# A minibinder against a Planctomycetota octanoyltransferase

Target octanoyltransferase: MSVLQLTDLGRAAYGTTLALQKRLVEQTKTADEDLGHLLLVEHDPPVITLGRRGKDDDLLVSRRRLAEMGLEVHESSRGGEVTYHGPGQLVGYPIIQLARRGGDVRSYVRNLEETLIRLLGRYGLQPGRKEKFTGVWVGNEKVAAIGVAVHRWVTYHGFALNVCTDLSRFELIVPCGIRDKRITSMSELLGRDVTVEEVKPKLVEIFCEVFEFDSIEEHPADT

Starting minibinder: MPKYRIVPDKREGEWQLFLVDEDGEPLADVMLGNSPEVSPEDVAFLREFAARQGIDPDDVELP

A model of the two together, with the target as the first chain:
């Protein structure tokens, strides 16, 4: 029986959330049961993270200026290049024993994509995948980013879904790789306000369906 | 059809490992950990991890 341990952190800083992920990774490594964790968060203060392929040249504004604007900058062990997290973006961090689920990281990433695709489909959007690019796309516009890490079979990091994200924040960084592709949000695509709070329960339901969790146990944000 | 390899990615005094395709491009943006040294247990994990991705464990590049 697979039980999802759900923690809705609300708004939280990147650094403290990363520390929590690492604690849950260690706990998950030694668990006798198939327990999975899902952390949900909007990062506040906003943060620019430099993934494994990210470089200081990817910042279009100095670190001092970013700090004056209230943004943190963190180097991150996740895959990928530079990205942004802030209010309006629903970030999910699944902490899952991958070995119990076949151990295939590509299948894991496809399941994250599938979760987001089904969610966006409930809103009447036609999302999809792009060959050779991670994340979830509507046409040439990326609505969700995926960057994961695996430590001794346990996943951490995860996905970032632009619900009502301030997309102008992405102008502070060099977009990864592709000139004819843009960043978008659910609110942009739908032409109306969509809240992170309304999306959370739908996302959790679909996540449990895709990852085949039998039930959910909710936990306080500071456990 | 692209193949996968795990290759080391050095940073100052540290080793980070990620899954790549035949062209050396990261797939799924996976990091396998952040360690200054690769232990025998790390090697065993990486070889099994590669096998589960359909990668020949002998194609795993280690430091």
């Amino acid at each position: 029986m697979s039980v999802l341990q759900l923690t809705d952190l609300g708004r939280a800083a990147y650094g403290t959330t990363l520390a929590l992920q690492k604690r849950l990774v260690e706990q998950t490594k030694t668990a006798d049961e198939d327990l999975g964790h899902l952390l949900l968060v909007e990062h506040d203060p906003p943060v620019i993270t430099l993934g494994r392929r990210g470089k200081d040249d990817d910042l279009l504004v100095s670190r001092r200026r970013l700090a004056e604007m209230g943004l943190e900058v963190h180097e991150s062990s996740r895959g990928g290049e530079v990205t942004y997290h802030g209010p309006g973006q629903l970030v999910g961090y699944p902490i899952i024993q991958l070995a119990r689920r076949g151990g295939d990281v590509r299948s894991y990433v496809r399941n994250l994509e599938e979760t987001l695709i089904r969610l966006l489909g409930r809103y009447g959007l036609q999302p999809g995948r792009k060959e050779k690019f991670t994340g979830v796309w509507v046409g040439n516009e990326k609505v969700a980013a995926i960057g994961v890490a695996v430590h001794r079979w346990v996943t951490y990091h995860g996905f970032a879904l632009n619900v009502c994200t301030d997309l102008s924040r992405f102008e502070l960084i060099v977009p990864c790789g592709i000139r004819d592709k843009r960043i978008t949000s659910m609110s942009e695509l739908l032409g109306r306000d969509v809240t992170v709070e309304e999306v959370k329960p739908k996302l959790v339901e679909i996540f449990c369906e895709v990852f085949e969790f039998d039930s959910i146990e909710e936990h306080p944000a500071d456990t | 059809m692209p193949k996968y390899r795990i290759v080391p990615d050095k940073r100052e005094g540290e080793w980070q490992l990620f899954l790549v395709d035949e062209d050396g491009e990261p797939l799924a943006d996976v990091m396998l950990g952040n360690s200054p040294e690769v232990s025998p247990e790390d090697v065993a994990f990486l070889r099994e991890f590669a096998a589960r991705q359909g990668i020949d464990p002998d194609d795993v590049e280690l430091p």

All structures and binding outcomes described here were computed, and none was measured in a laboratory.

## The binder's sheet and helix

The first candidate, Arg11Glu, ranked level with the starting design, which remained the baseline. Binder Arg11 had hydrogen-bonded to the backbone of target Arg52 despite their like charges. Glutamate removed that repulsion but hardly reached the arginine, and the shifted pose broke binder Asp29's salt bridge to target Arg53. Gains and losses may have cancelled.

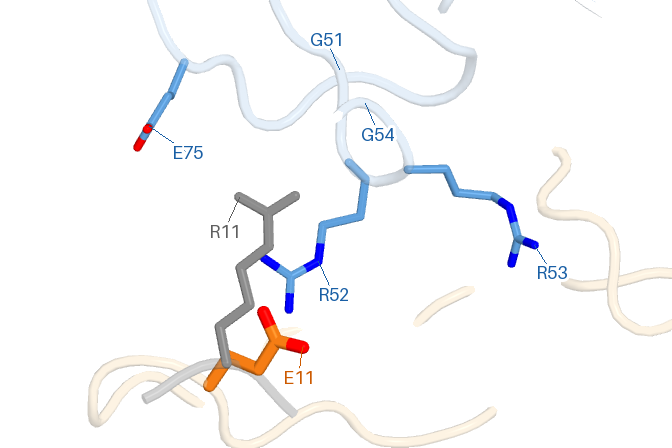
Arg11Glu, with the old side chain gray, the new one orange, and target residues including Arg52 and Arg53 blue. In every panel, a dashed line is a polar contact in that particular model; some don't hold up in repeat predictions, and the text doesn't count them.

Val30Pro, Met31Leu and Phe45Leu together scored below the baseline. Binder position 30 lost target Val105, position 31 lost its backbone hydrogen bonds to target Val148 and Val150, and Leu45 only grazed target Arg152 and Trp153. Proline may have distorted the pairing strand, though its effect was not isolated.

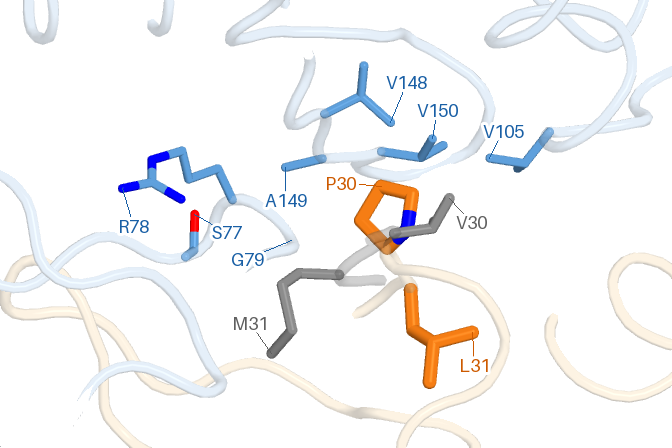
Val30Pro and Met31Leu beside target Val105, Val148, Ala149 and Val150.

Asp42Phe, Phe49Tyr and Arg52Glu, all in the binder's helix, were predicted to bind far worse. Asp42 had formed a salt bridge with target Arg152, while Phe49 and the binder's Arg52 had both leaned on target Trp153. The candidate could not be placed reliably, leaving no new contacts to interpret.

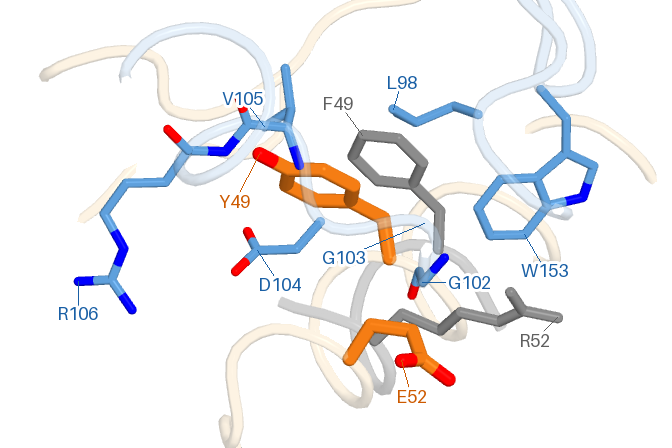
Arg52Glu and Phe49Tyr laid onto the earlier pose, near target Gly103, Val105 and Trp153.

The combination of Pro26Val, Glu48His and Phe49Leu ranked far worse, also without a dependable pose. Binder Pro26 had rested against target Arg53, and Glu48 and Phe49 against target Trp153. Like the preceding candidate, it altered Phe49, making that ring a suspect.

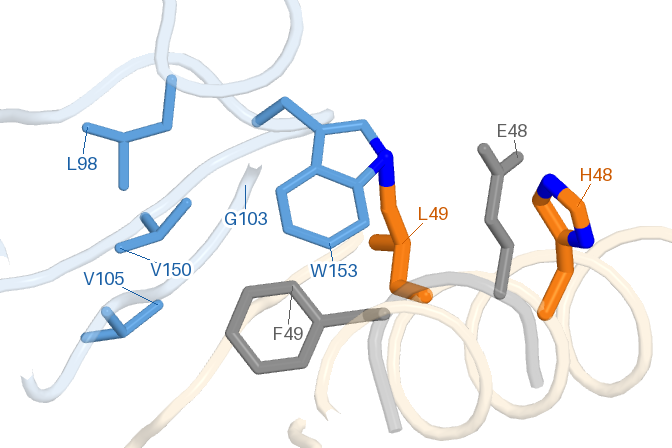
Phe49Leu and Glu48His with target Val105, Val150 and Trp153.

Leu19Met with Phe45Gln was predicted to be harmless but was not kept. Binder position 19 lost a marginal contact with target Val105. Gln45 gave up target Trp153 but still lay along target Arg152 and now hydrogen-bonded to it, perhaps compensating for the missing ring.

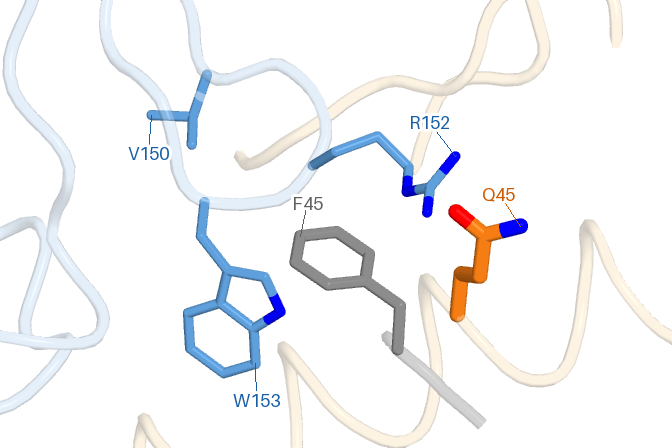
Phe45Gln beside target Val150, Arg152 and Trp153.

## Along the target strand at Val150

Asp29Leu scored far above the baseline and replaced it. Binder Asp29 had formed a salt bridge with target Arg53 and backbone hydrogen bonds with target Gly79 and Val148. Leucine instead sat against target Ser77 and Ala149 and paired with the backbone of Val148 and Val150, as binder Met31 had done. The strand had effectively slid by two residues, plausibly because this site suited a nonpolar side chain better than a carboxylate.

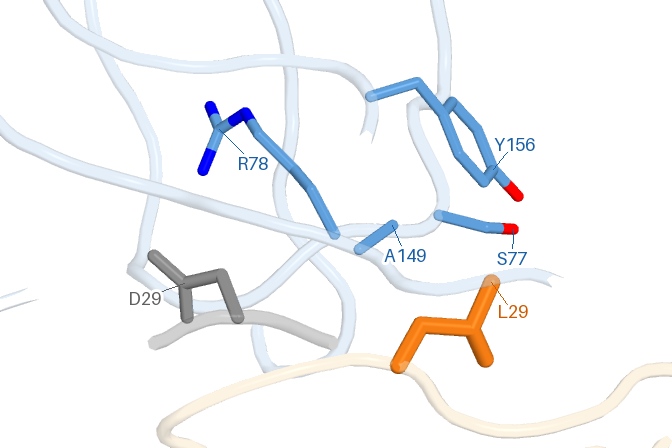
Asp29Leu near target Ser77, Ala149 and Tyr156, with the old binder laid onto the new pose.

Adding Leu29Tyr and Glu48Leu was favored by the calculation, and both were carried forward. The pose moved again: binder Tyr29 paired with the backbone of target Val150 and Arg152, lay against His151 and hydrogen-bonded to Tyr156. Binder position 48 left target Trp153, while binder Arg11 gained hydrogen bonds to the target backbone at Leu50, Gly51 and Ser76. The benefit may have come from the whole rearrangement.

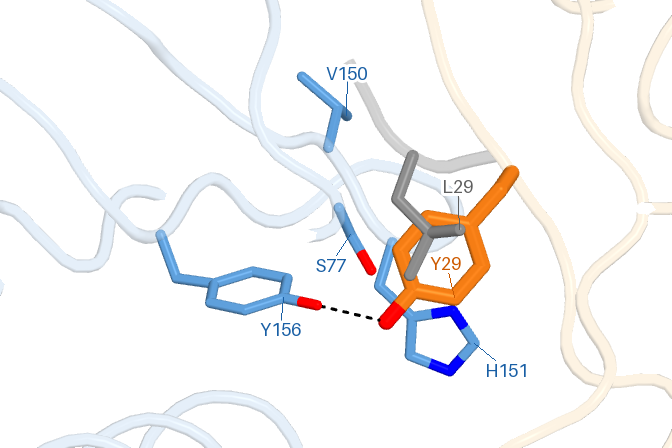
Leu29Tyr near target Val150, His151 and Tyr156, with the old binder laid onto the new pose.

## The flanking loops and helices

Pro26Ala, Leu27Trp and Phe45Asp were strongly disfavored. Binder Ala26 kept target Arg52 but lost Gly79, and Trp27 settled against target Val105 and Arg106. Asp45 traded packing on target Arg152 and Trp153 for a salt bridge to that arginine. The new contacts apparently did not repay the lost fit.

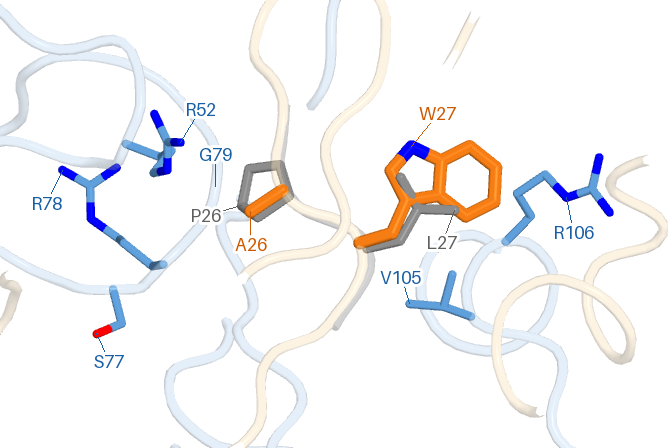
Pro26Ala and Leu27Trp with target Arg52, Gly79, Val105 and Arg106.

A candidate carrying Glu14Gln, Gly24Asn and Gln53Leu scored far below the baseline. Binder position 14's salt bridge to target Lys22 became a hydrogen bond, and position 24 held target Arg52 by its side chain instead of its backbone. Leu53 stayed in contact but had no amide to bond with the backbone of target Gly103 and Val105. Any of these changes could have mattered.

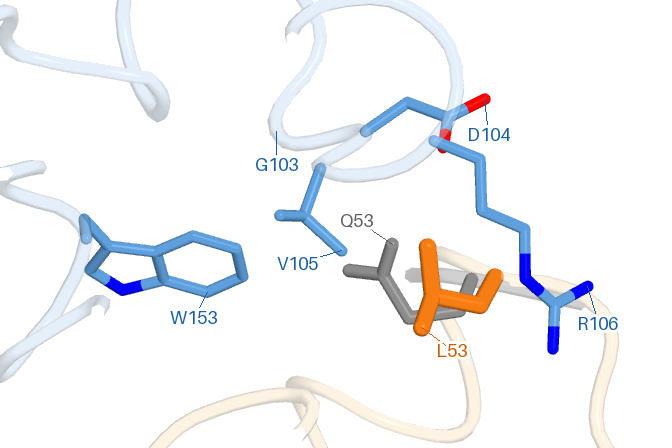
Gln53Leu beside target Gly103, Asp104, Val105 and Arg106.

## Around target His151 and the periphery

Tyr29Leu with Met31Tyr ranked worse. Binder Leu29 slipped back to pair with target Val148 and Val150, giving up the tyrosine's bond to target Tyr156, while Tyr31 stayed against target His151 and joined the backbone pairing. Binder Arg11 lost its bonds to target Leu50 and Gly51, suggesting that the shift had costs well beyond the swaps.

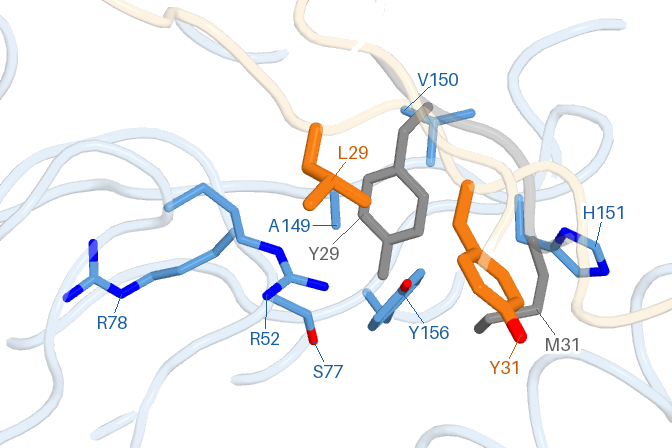
Tyr29Leu and Met31Tyr near target Ala149, Val150 and His151, with the old binder laid onto the new pose.

Val7Ile and Asp42Glu left the ranking essentially unchanged, and the baseline stood. Either side chain at binder position 7 merely brushed target Arg52, and position 42 lost only a faint contact with target Arg152.

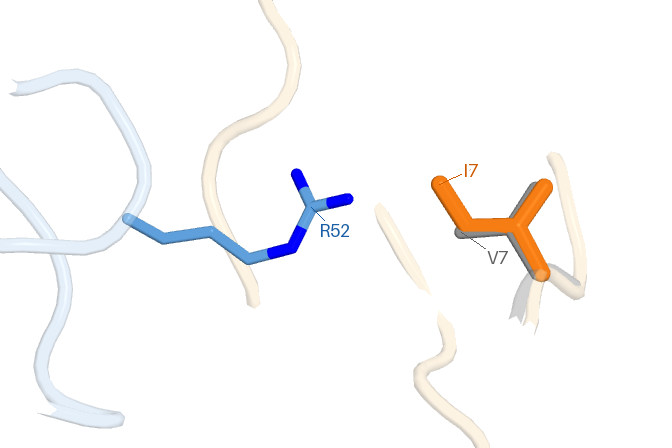
Val7Ile beside target Arg52.

Tyr29Leu, Met31Tyr and Leu62Asp together were predicted to bind better, and this became the baseline. Here binder Leu29 kept the pairing with target Val150 and Arg152, both Leu29 and Tyr31 rested on target His151, and binder Asp42 gained a salt bridge to target Arg152. Only Leu62Asp separated this candidate from the disfavored double swap, yet neither residue at position 62 made lasting contact with the target. The contacts did not explain its apparently indirect effect.

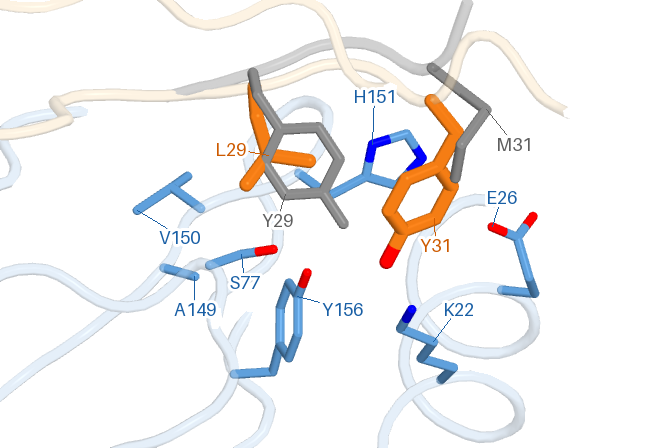
Tyr29Leu and Met31Tyr with target Val150, His151 and Tyr156.

## The target's Arg52 loop and Trp153 patch

Arg11Lys, Phe18Leu and Phe49His ranked far worse, and no trustworthy pose emerged. Binder Arg11 had bonded to the target backbone, Phe18 had covered target Arg52 and Ser77, and Phe49 had nestled among target Val105, Val150 and Trp153. Lysine offers fewer hydrogen-bond donors, leucine less surface and histidine more polarity, so each swap could have contributed.

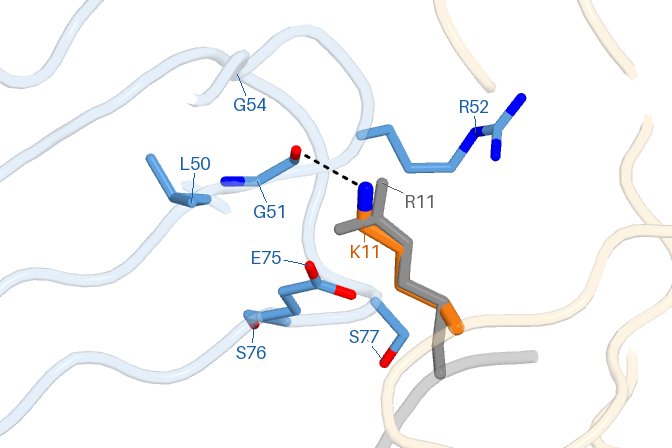
Arg11Lys with target Leu50, Gly51, Glu75 and Ser76.

Phe18Gln, Glu25Val and Val30Gln were predicted to be very harmful as a set. Binder Gln18 replaced ring packing with a hydrogen bond to target Arg52. Val25 still touched target Arg53 but lost both the salt bridge and the bond to target Gly80's backbone. Gln30 stayed against target Arg152, although binder Leu29's backbone bond to that residue disappeared.

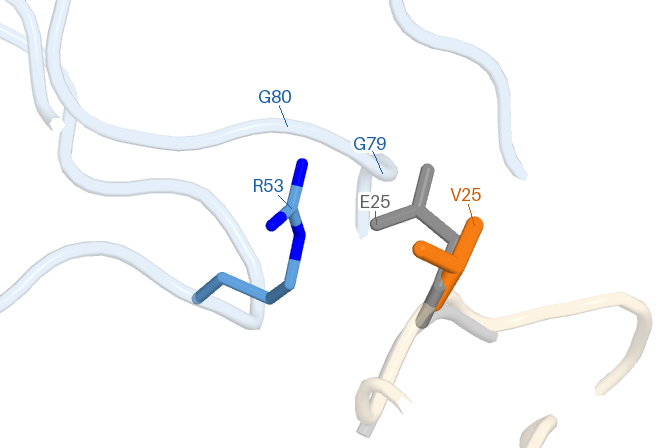
Glu25Val beside target Arg53, Gly79 and Gly80.

Phe49Leu alone scored far below the baseline. Where the binder's phenylalanine had spanned target Val105, Val150 and Trp153, leucine found no stable contact. Hydrophobicity alone was apparently insufficient without the ring's reach and flat face, which may also help explain the earlier candidate containing this swap.

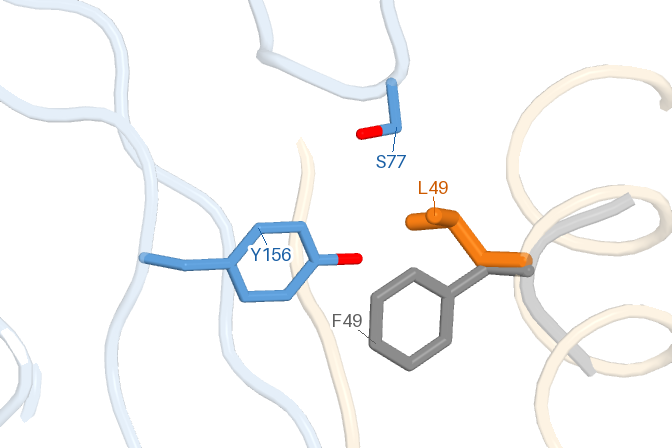
Phe49Leu with target Ser77 and Tyr156, the old binder laid onto the new pose.

## The binder's third strand and its neighbors

Leu29Trp with Phe45Trp was heavily disfavored. Binder Trp29 hydrogen-bonded to target Tyr156 but lost the backbone pairing with target Arg152, and binder Tyr31 came off target His151. Trp45 kept the same partners as phenylalanine. Crowding along the strand seemed the likelier cause, though the swaps were not separated.

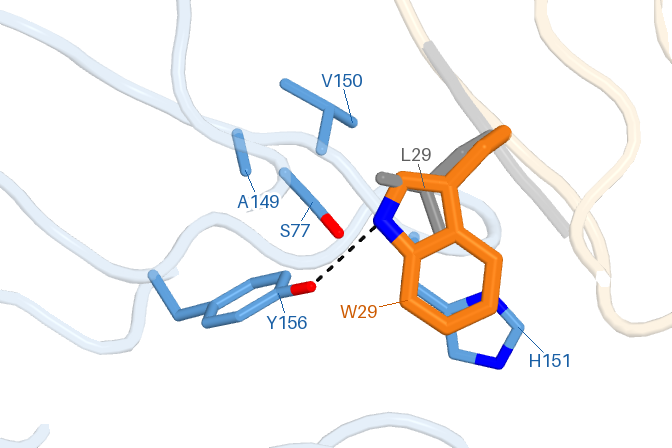
Leu29Trp among target Val150, His151 and Tyr156.

The single swap Val30Tyr was predicted to bind far worse. Tyrosine lay against target Arg152 just as valine had, but that arginine lost its backbone bond to binder Leu29 and its salt bridge to binder Asp42. Glutamine here had accompanied the same losses, suggesting that compact, β-branched valine helped seat the strand.

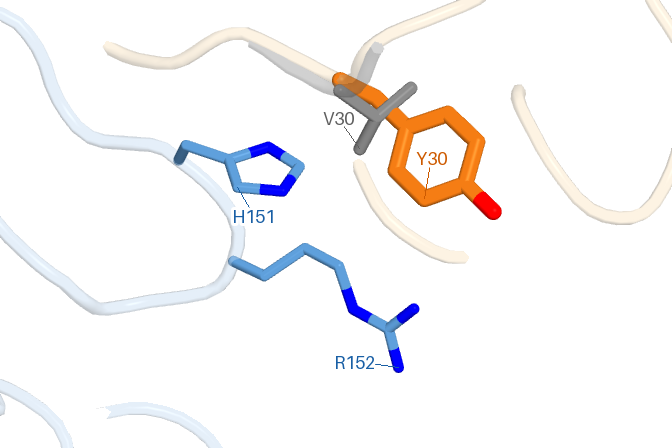
Val30Tyr beside target His151 and Arg152.

Arg11Ser, Gly24Phe and Leu29Pro scored far below the baseline. Binder Ser11 bonded to target Ser77 in place of arginine's broader network, and Phe24 lost the backbone bond to target Arg52. Pro29 no longer paired with target Val150 and Arg152, consistent with proline's lack of a backbone NH.

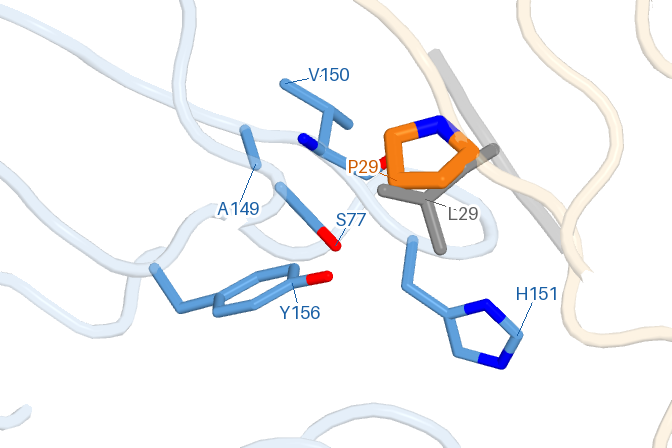
Leu29Pro with target Ala149, Val150, His151 and Tyr156.

## The interface as a whole

The best design carried Asp29Leu, Met31Tyr, Glu48Leu and Leu62Asp. It ranked far better than the start, and its interface was predicted with confidence.

Final sequence: MPKYRIVPDKREGEWQLFLVDEDGEPLALVYLGNSPEVSPEDVAFLRLFAARQGIDPDDVEDP

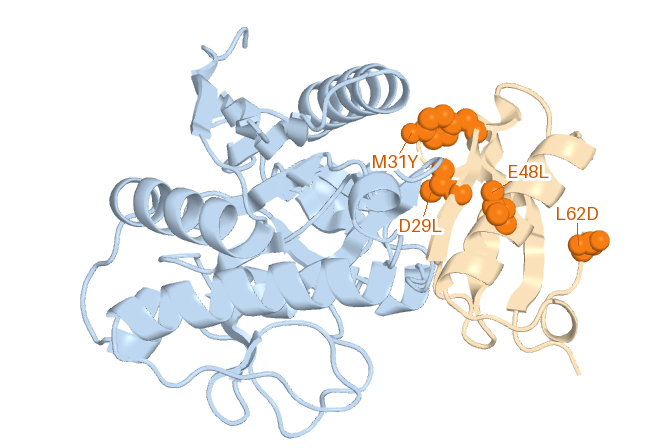
The final complex, with the target pale blue, the binder pale orange and side chains that differ from the start as orange spheres.

The predictions favored a binder strand paired with the backbone of target Val150 and Arg152. That meant leucine or tyrosine at binder position 29, compact valine at 30 and a residue resting on target His151 at 31. Leu29 with Tyr31 was favored only alongside Asp62, away from the interface.

On the binder's helix, the calculation preferred a nonpolar aromatic ring at 49 for target Val105, Val150 and Trp153, whereas position 45 tolerated glutamine in the starting design. Elsewhere, the favored binder offered Arg11 and Gln53 to the target backbone, Phe18 to target Arg52, and acidic side chains to the target's basic ones: Asp9 to Arg52, Glu12 and Glu14 to Lys22, Glu25 to Arg53, and Asp42 to Arg152. Support for these came mainly from modelled contacts and combined swaps.

The clearest things to avoid were aspartate at binder position 29, tyrosine at 30 and leucine at 49. Candidates with proline in the pairing strand, tryptophan at 29 or nonpolar replacements for Glu25 or Gln53 were also disfavored, though always in company with other swaps.